# Reshaping a minibinder against an ArsR family regulator

The target is an ArsR family transcriptional regulator from the Terrabacteria group.

Target sequence: MDHRPDLGAVAHLVGDPSRLKMLAALLAKGKLTAGELAAAAGVTPQTASAHLTKLLRGELIEHTHGAYYTRQRLFRLTGDDVARAVEALSALATAEPRSSLKTNEPRAKLCYSHLGGTLGSALLTALLEQTLLEPIRARFNAVYEYRLTAEGAEVLGRFGVDVTGLQKQRRRFARRCMNAHEADGHLSGSLADALLKGLLARGWIKPDDSKDRALVLTEVGEDGLASRFAVRLVDS

Starting binder sequence: SEIEEFAREELERKNGFTLISIEILEEDEDETYLRLIVKSEDGKYYKVLAVSLEDDDGDDELLIVALERI

In silico complex, binder last:
Amino acid sequence: MDHRPDLGAVAHLVGDPSRLKMLAALLAKGKLTAGELAAAAGVTPQTASAHLTKLLRGELIEHTHGAYYTRQRLFRLTGDDVARAVEALSALATAEPRSSLKTNEPRAKLCYSHLGGTLGSALLTALLEQTLLEPIRARFNAVYEYRLTAEGAEVLGRFGVDVTGLQKQRRRFARRCMNAHEADGHLSGSLADALLKGLLARGWIKPDDSKDRALVLTEVGEDGLASRFAVRLVDS
Amino acid sequence: SEIEEFAREELERKNGFTLISIEILEEDEDETYLRLIVKSEDGKYYKVLAVSLEDDDGDDELLIVALERI
């Protein structure tokens, strides 16, 4: 008696990020061409063809009868059981516990000479939301650079940042920097260096004792960041 | 190479990343833009756009400026 691949084989097929993206795209759209599936997974047509061959052999997808109608081969999920499996996996991904209930990462940490961690991300977010900082360029569609707005220059000047002096330096003024655990990234560049120095000088942050590169946000700092920059922190 | 050795050391020190491959995208007088493939400590692979630069004090930095899981 023939039957579908066993559970382990199915799990192996759906466990590949590219194949899962293809399956999710088919769930959402019903039928797609190989080119559309390659785009959905962010892979080359050649790589997509290899993945599609595996999915076909695993009977998770099939050619649609409509392929002859358009001269293009279309693919769809083989049946409702595959659709339900993809839906269940998607529901698990969206049902994960919210990270705000658990603060395992240091809130503030040093990244070279600029402020990282969730505090660094919150500061960058606040500067952007307050329209004190705005993006000017994204090299390679990913390398974000910023400039101060007129209001931003005034606010940061009152904080003690020598904006004019920083802008004369060869080092980039303001750029996004990322760590693996930071969804939004934090500010880097000469502006970020000056901000870190200002926060330290005010006692708003201070080095943690024996922890490498960790920083402590003080109560004065929490109040200062909220009042000066409208920084909003998640409960800790 | 010197840039590869620097990137490998900084990625491991700062992020716990193992460098898999490196490609120079662009160089100018002050900065070198790099495309990297890295592996995190928990075994995940990322495409990384990084910038190698020298700060105001003359210290070398490797900034990750974009990070995308593969």

All structures and binding effects here are computed, and only experiments could confirm them.

## The binder's fourth strand and outlying loops

The first candidate is V65S, on the fourth strand, where Val65 rests against the target's Val143 and Arg175. The variant's predicted grip on the target tightens. Ser65 keeps the Val143 contact and adds a backbone hydrogen bond with target Arg176, while binder Val51 reaches Val143 and binder Asp30 pairs with target Arg172. A smaller side chain probably lets the strand settle closer. This design becomes the parent, the base for further swaps.

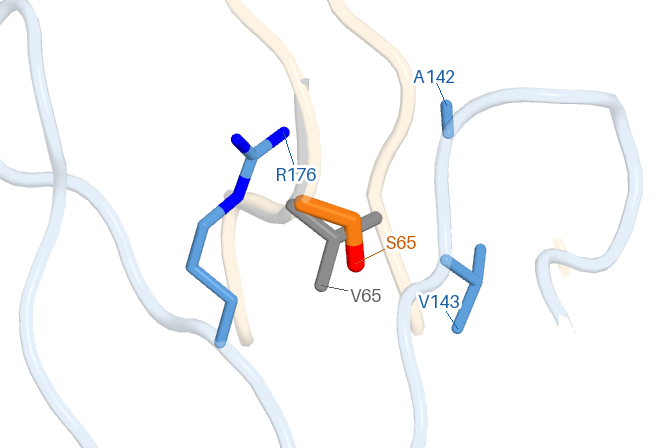
V65S overlaid near target Ala142, Val143 and Arg176, with the old side chain gray, the new one orange and target residues blue. Throughout, dashed lines are the polar contacts of just the one model drawn; the discussion ignores those that don't recur across predictions.

E41K reverses the charge of Glu41, a binder loop residue with no lasting target contact. Next to the parent, the variant is predicted to bind worse. Lys41 finds no partner either, so the contacts do not explain the loss.

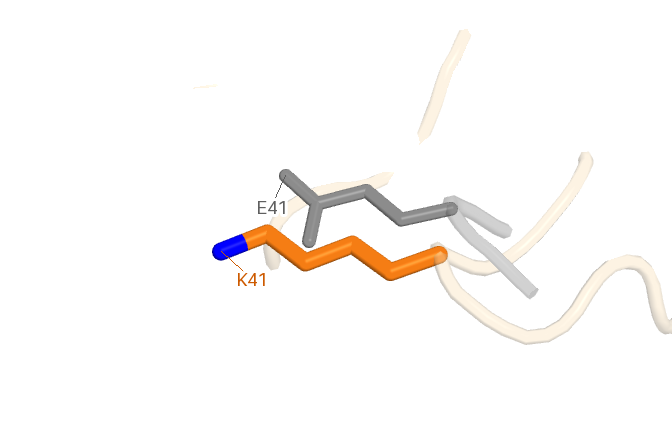
E41K, with no target residue near enough to draw.

L67R replaces a fourth-strand leucine that lay against target Ala180 in the starting design. If it is introduced, binding is expected to weaken sharply. No reliable bound arrangement emerges; perhaps a long, charged side chain fits poorly beside that small nonpolar residue.

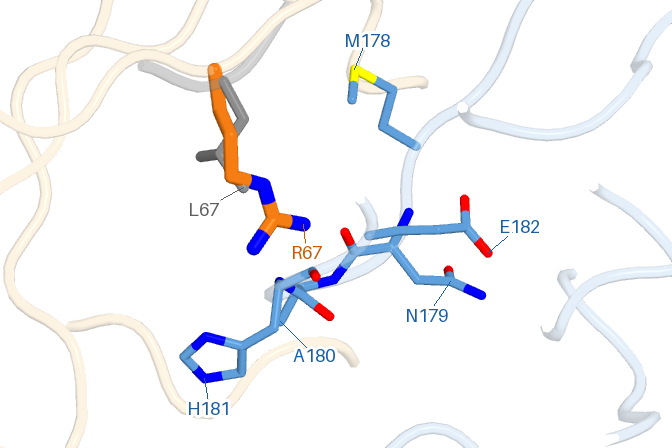
L67R laid onto the parent's pose, near target Met178, Ala180 and Glu182.

A66K/I70V changes binder Ala66, which grazes target Ala142, Arg176 and Met178, and the terminal Ile70, which has no steady partner. The modelled grip loosens greatly, and the binder cannot be placed with confidence. Lysine may be too large for the alanine's space, though the two swaps are not tested separately.

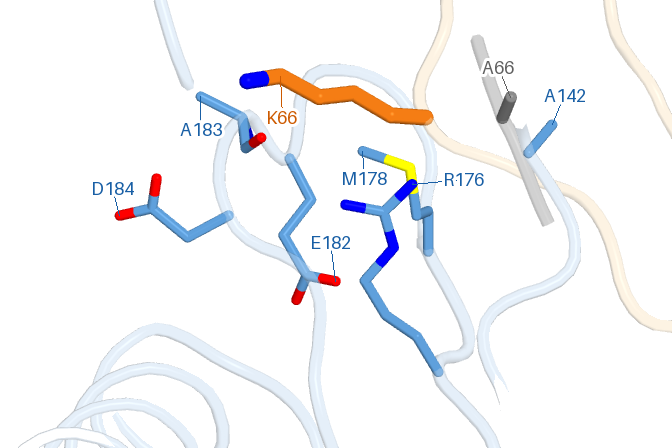
A66K laid onto the parent's pose, near target Ala142, Arg176 and Met178.

I37T/E61K alters binder Ile37, a second-strand residue without steady target contact, and fourth-strand Glu61, which leans on target Tyr112. Compared with the parent, predicted binding is far worse, with no dependable pose. Lysine could be unwelcome at this arginine-rich site, or threonine could unsettle the binder's sheet.

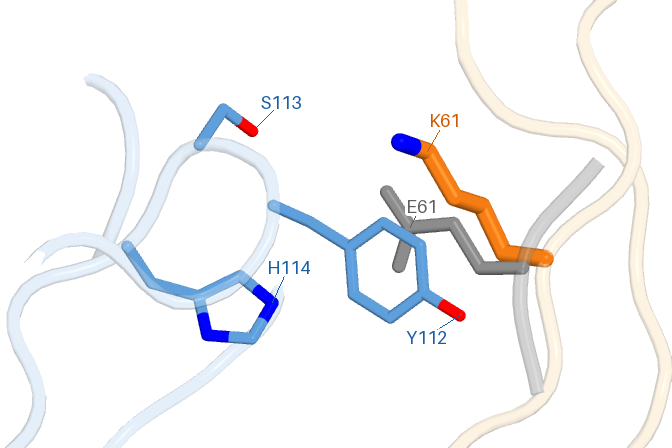
E61K laid onto the parent's pose, beside target Tyr112, Ser113 and His114.

E41K/D56P/L63E changes two loop residues that lack steady target contacts, along with fourth-strand Leu63, which touches target Arg175 and Cys177. With these swaps, binding is expected to improve. Glu63 stays against Cys177, forms a salt bridge with target Arg172 and hydrogen-bonds to target Ser188, while Lys41 and Pro56 remain unengaged.

The binder also shifts. Its Glu29 and Glu61 pair with target Arg170 and Arg172, respectively, and its Asn15 bonds to the backbone of target Asn179. In exchange, its Phe17 leaves target Ala180 and its Asp30 releases Arg172. Glu63 plausibly helps by placing an acid among arginines, but this candidate alone cannot show that. All three swaps pass into the new parent.

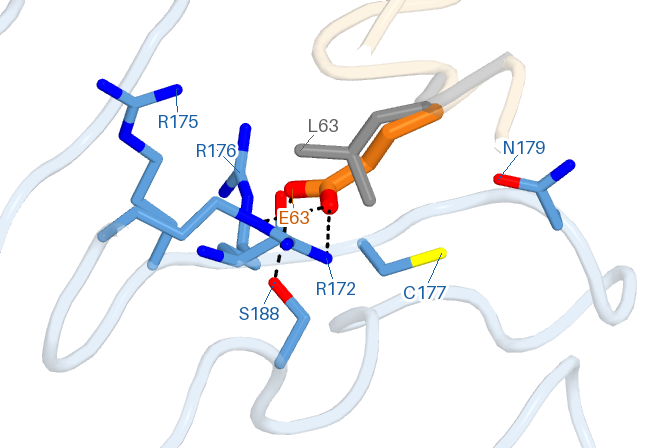
L63E among target Arg172, Arg175, Cys177 and Ser188.

## The sheet facing target Arg139, Phe140 and Val143

In L25Y/D28E/L53T, first-strand Leu25 starts against target Phe140, loop residue Asp28 pairs with target Arg139, and third-strand Leu53 touches target Arg172. The computed grip loosens markedly. Each new residue keeps its partner, and Thr53 even adds a hydrogen bond to Arg172. However, the pose moves, separating binder Glu26, Leu49 and Ala66 from target Arg139, Phe140 and Ala142, respectively. Those indirect losses may outweigh the new bond.

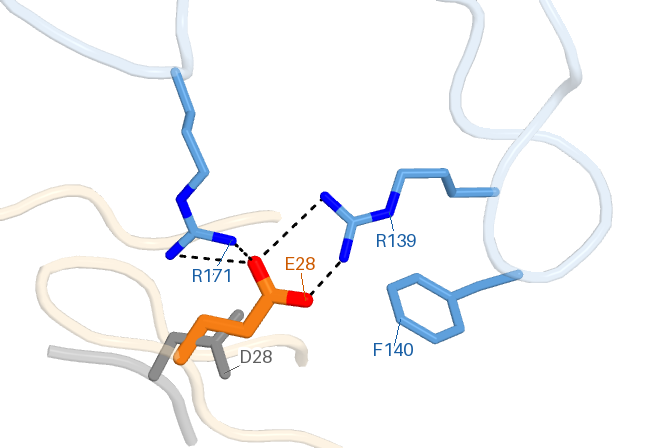
D28E, with the old binder laid onto the new pose, near target Arg139, Phe140 and Arg171.

E26W replaces the first-strand glutamate that forms a salt bridge with target Arg139. Next to the parent, this variant is predicted to bind far worse, and its placement is uncertain. Tryptophan removes the charge and adds a bulky ring, either of which could disrupt this patch.

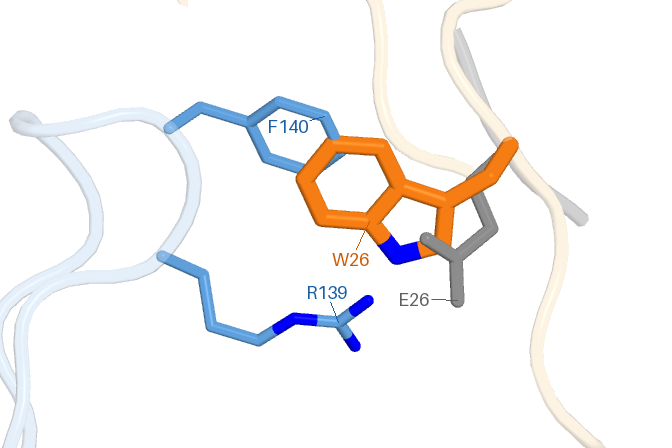
E26W laid onto the parent's pose, beside target Arg139 and Phe140.

K14E/E26A/I64V changes that same glutamate, the helix residue Lys14, which touches target Tyr112 near Arg213, and fourth-strand Ile64, which meets target Met178 and Asn179 through packing and backbone hydrogen bonds. If these swaps are made, binding is expected to weaken greatly. No trustworthy pose results. Losing the acid at position 26 would fit the E26W result, but the other swaps may also contribute.

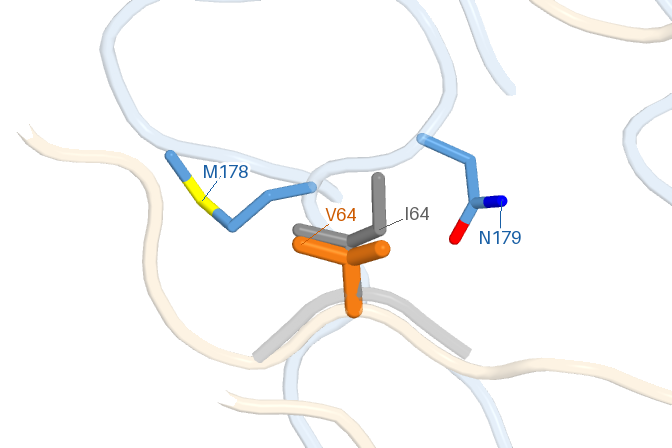
I64V laid onto the parent's pose, beside target Met178 and Asn179.

Y33F/S65L involves second-strand Tyr33, which hydrogen-bonds to target Arg139 and lies across it, Phe140 and Val143. Binder Ser65 touches Val143 and has its backbone bond with target Arg176. The predicted grip loosens substantially. Both hydrogen bonds disappear, Leu65 presses on target Val143 and Arg175, and binder Phe33 and Val51 lose touch with Val143. Leucine's contacts mirror the original valine's, suggesting again that bulk holds the strand away, although the missing tyrosine hydroxyl may matter too.

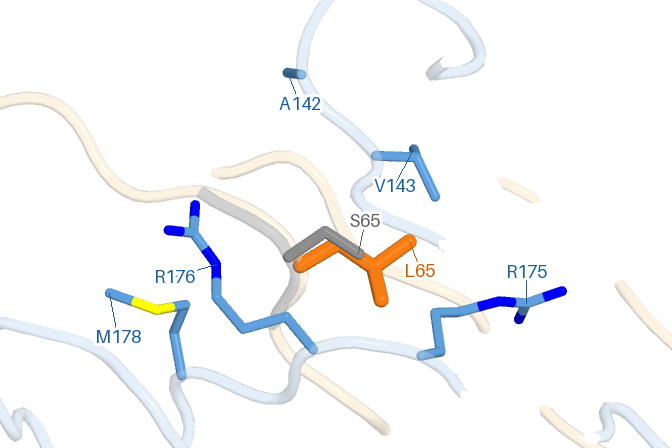
S65L near target Val143, Arg175 and Arg176.

## Around target Cys177 and Tyr112

E63Y replaces the binder glutamate that contacts target Arg172, Cys177 and Ser188. Relative to the parent, modelled binding is far worse. Tyr63 fits against Cys177 and Ser188 but makes neither the salt bridge nor the hydrogen bond. Binder Glu61 also loses Arg172, and binder Asn15 loses target Asn179. Some earlier contacts return, including binder Phe17 with target Ala180, but they apparently cannot replace the polar network.

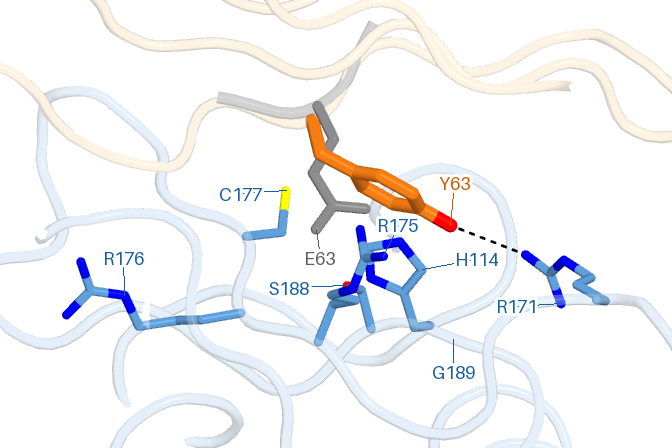
E63Y among target His114, Arg175, Cys177 and Ser188.

Y33I/E61R replaces the tyrosine bonded to target Arg139 and the glutamate that touches target Tyr112 and pairs with Arg172. With this pair introduced, binding is expected to weaken. Ile33 preserves the packing without the hydrogen bond. Arg61 stays on Tyr112 and bonds to target Ser113 but loses the salt bridge, while binder Glu31 gains one with Arg139. These new contacts may partly offset the losses.

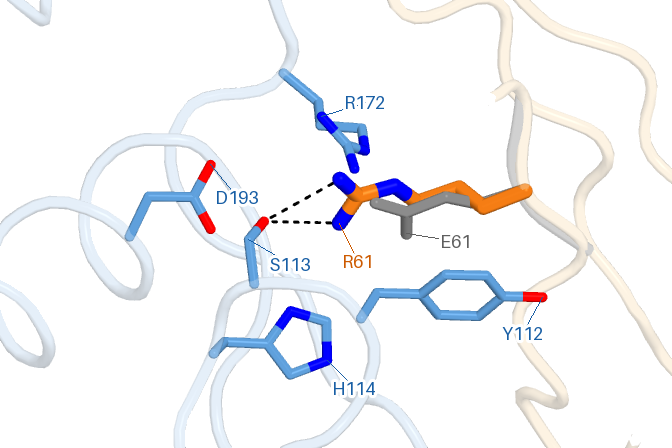
E61R, with the old binder laid onto the new pose, near target Tyr112, Ser113 and Arg172.

E10D shortens the binder's Glu10, a helix residue hydrogen-bonded to target Tyr112. The computed grip loosens sharply. Asp10 keeps that bond, and binder Tyr33 gains one to target Arg175, but binder Glu63 loses its salt bridge with target Arg172 and binder Ala66 leaves target Ala142. Reaching Tyr112 with a shorter side chain may pull the fourth strand out of position.

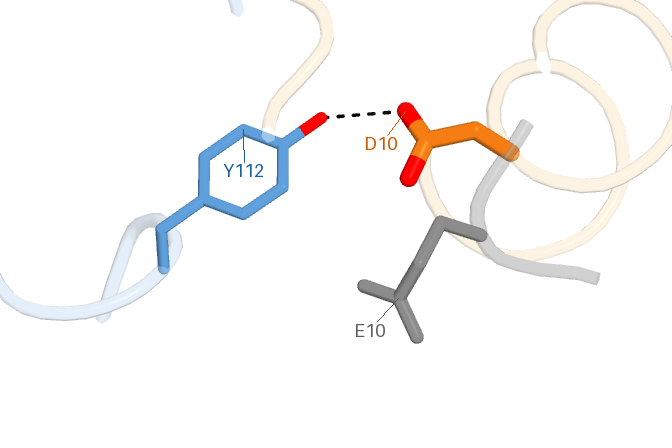
E10D beside target Tyr112.

K14R/D59N changes binder Lys14, against target Tyr112 and near the similarly charged Arg213, and binder Asp59, a loop residue with no steady partner. Next to the parent, this variant is predicted to bind better. Arg14 has the same neighbours, and Asn59 remains unengaged. Binder Tyr33 gains a hydrogen bond to target Arg175, but it did so with E10D too, so that is an incomplete explanation. Arginine's flat end may suit the Tyr112 ring, though neither swap is isolated. Both are carried forward.

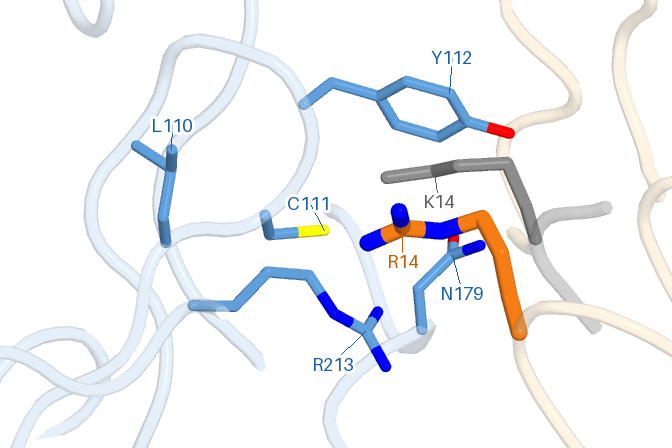
K14R near target Tyr112, Asn179 and Arg213.

E63L restores the starting leucine in place of the glutamate touching target Arg172, Cys177 and Ser188. If it is introduced, binding is expected to weaken greatly. Leu63 returns to target Arg175 and Cys177 without the polar bonds, and the pose shifts. Binder Phe17 and Leu67 regain target Ala180, but binder Asn15 and Glu29 lose target Asn179 and Arg170. This single reversal supports Glu63 as a source of the earlier three-swap gain, and the glutamate stays.

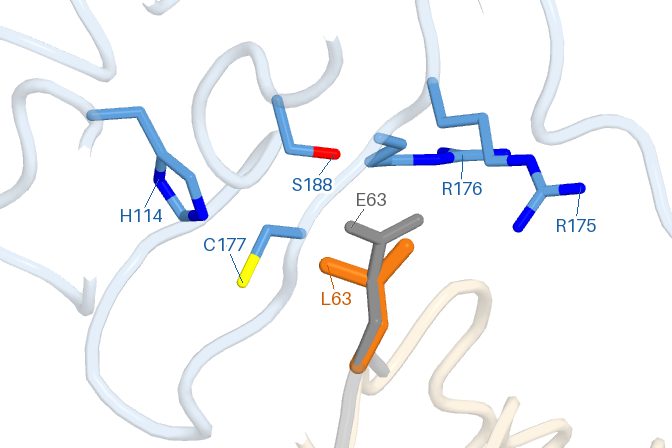
E63L, with the old binder laid onto the new pose, near target Arg175, Cys177 and Ser188.

## The whole interface

The best design carries K14R/E41K/D56P/D59N/L63E/V65S. It has a confidently modelled interface and is predicted to bind far better than the starting binder.

Final sequence: SEIEEFAREELERRNGFTLISIEILEEDEDETYLRLIVKSKDGKYYKVLAVSLEDPDGNDELEISALERI

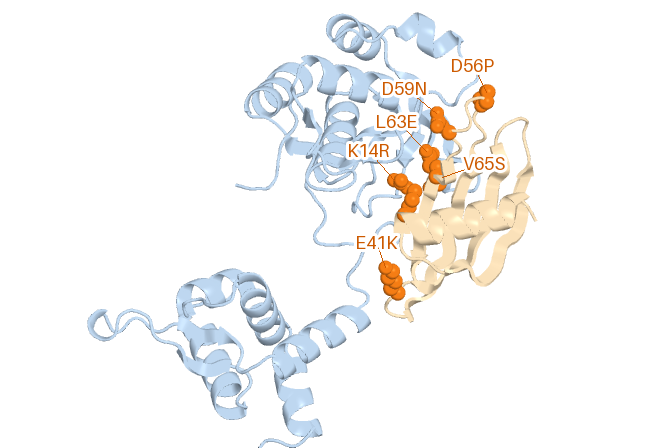
The final complex, with the target pale blue, the binder pale orange and side chains that differ from the start as orange spheres.

The predictions favor a binder whose fourth strand lies close along the target, with Ile64 paired to the backbone of target Met178. The clearest preferences are a small serine at 65 and a glutamate at 63 that reaches target Arg172 and Ser188. Further acids at binder positions 26, 28, 29, 31 and 61 meet target Arg139, Arg170, Arg172 and Arg175. The binder's Leu25, Tyr33, Leu49, Val51 and Ala66 cover the nonpolar patch of target Phe140, Ala142 and Val143, while its Glu10 and Arg14 hold target Tyr112.

They disfavor leucine or tyrosine at binder position 63, tryptophan at 26, arginine at 67 and a shorter acid at 10. Lys41 is unfavorable when introduced alone, despite its presence in the final design. With less certainty, since these swaps come in combinations, the predictions also argue against positive charge at 61, bulk at 65 or 66, and removing the hydroxyl at 33.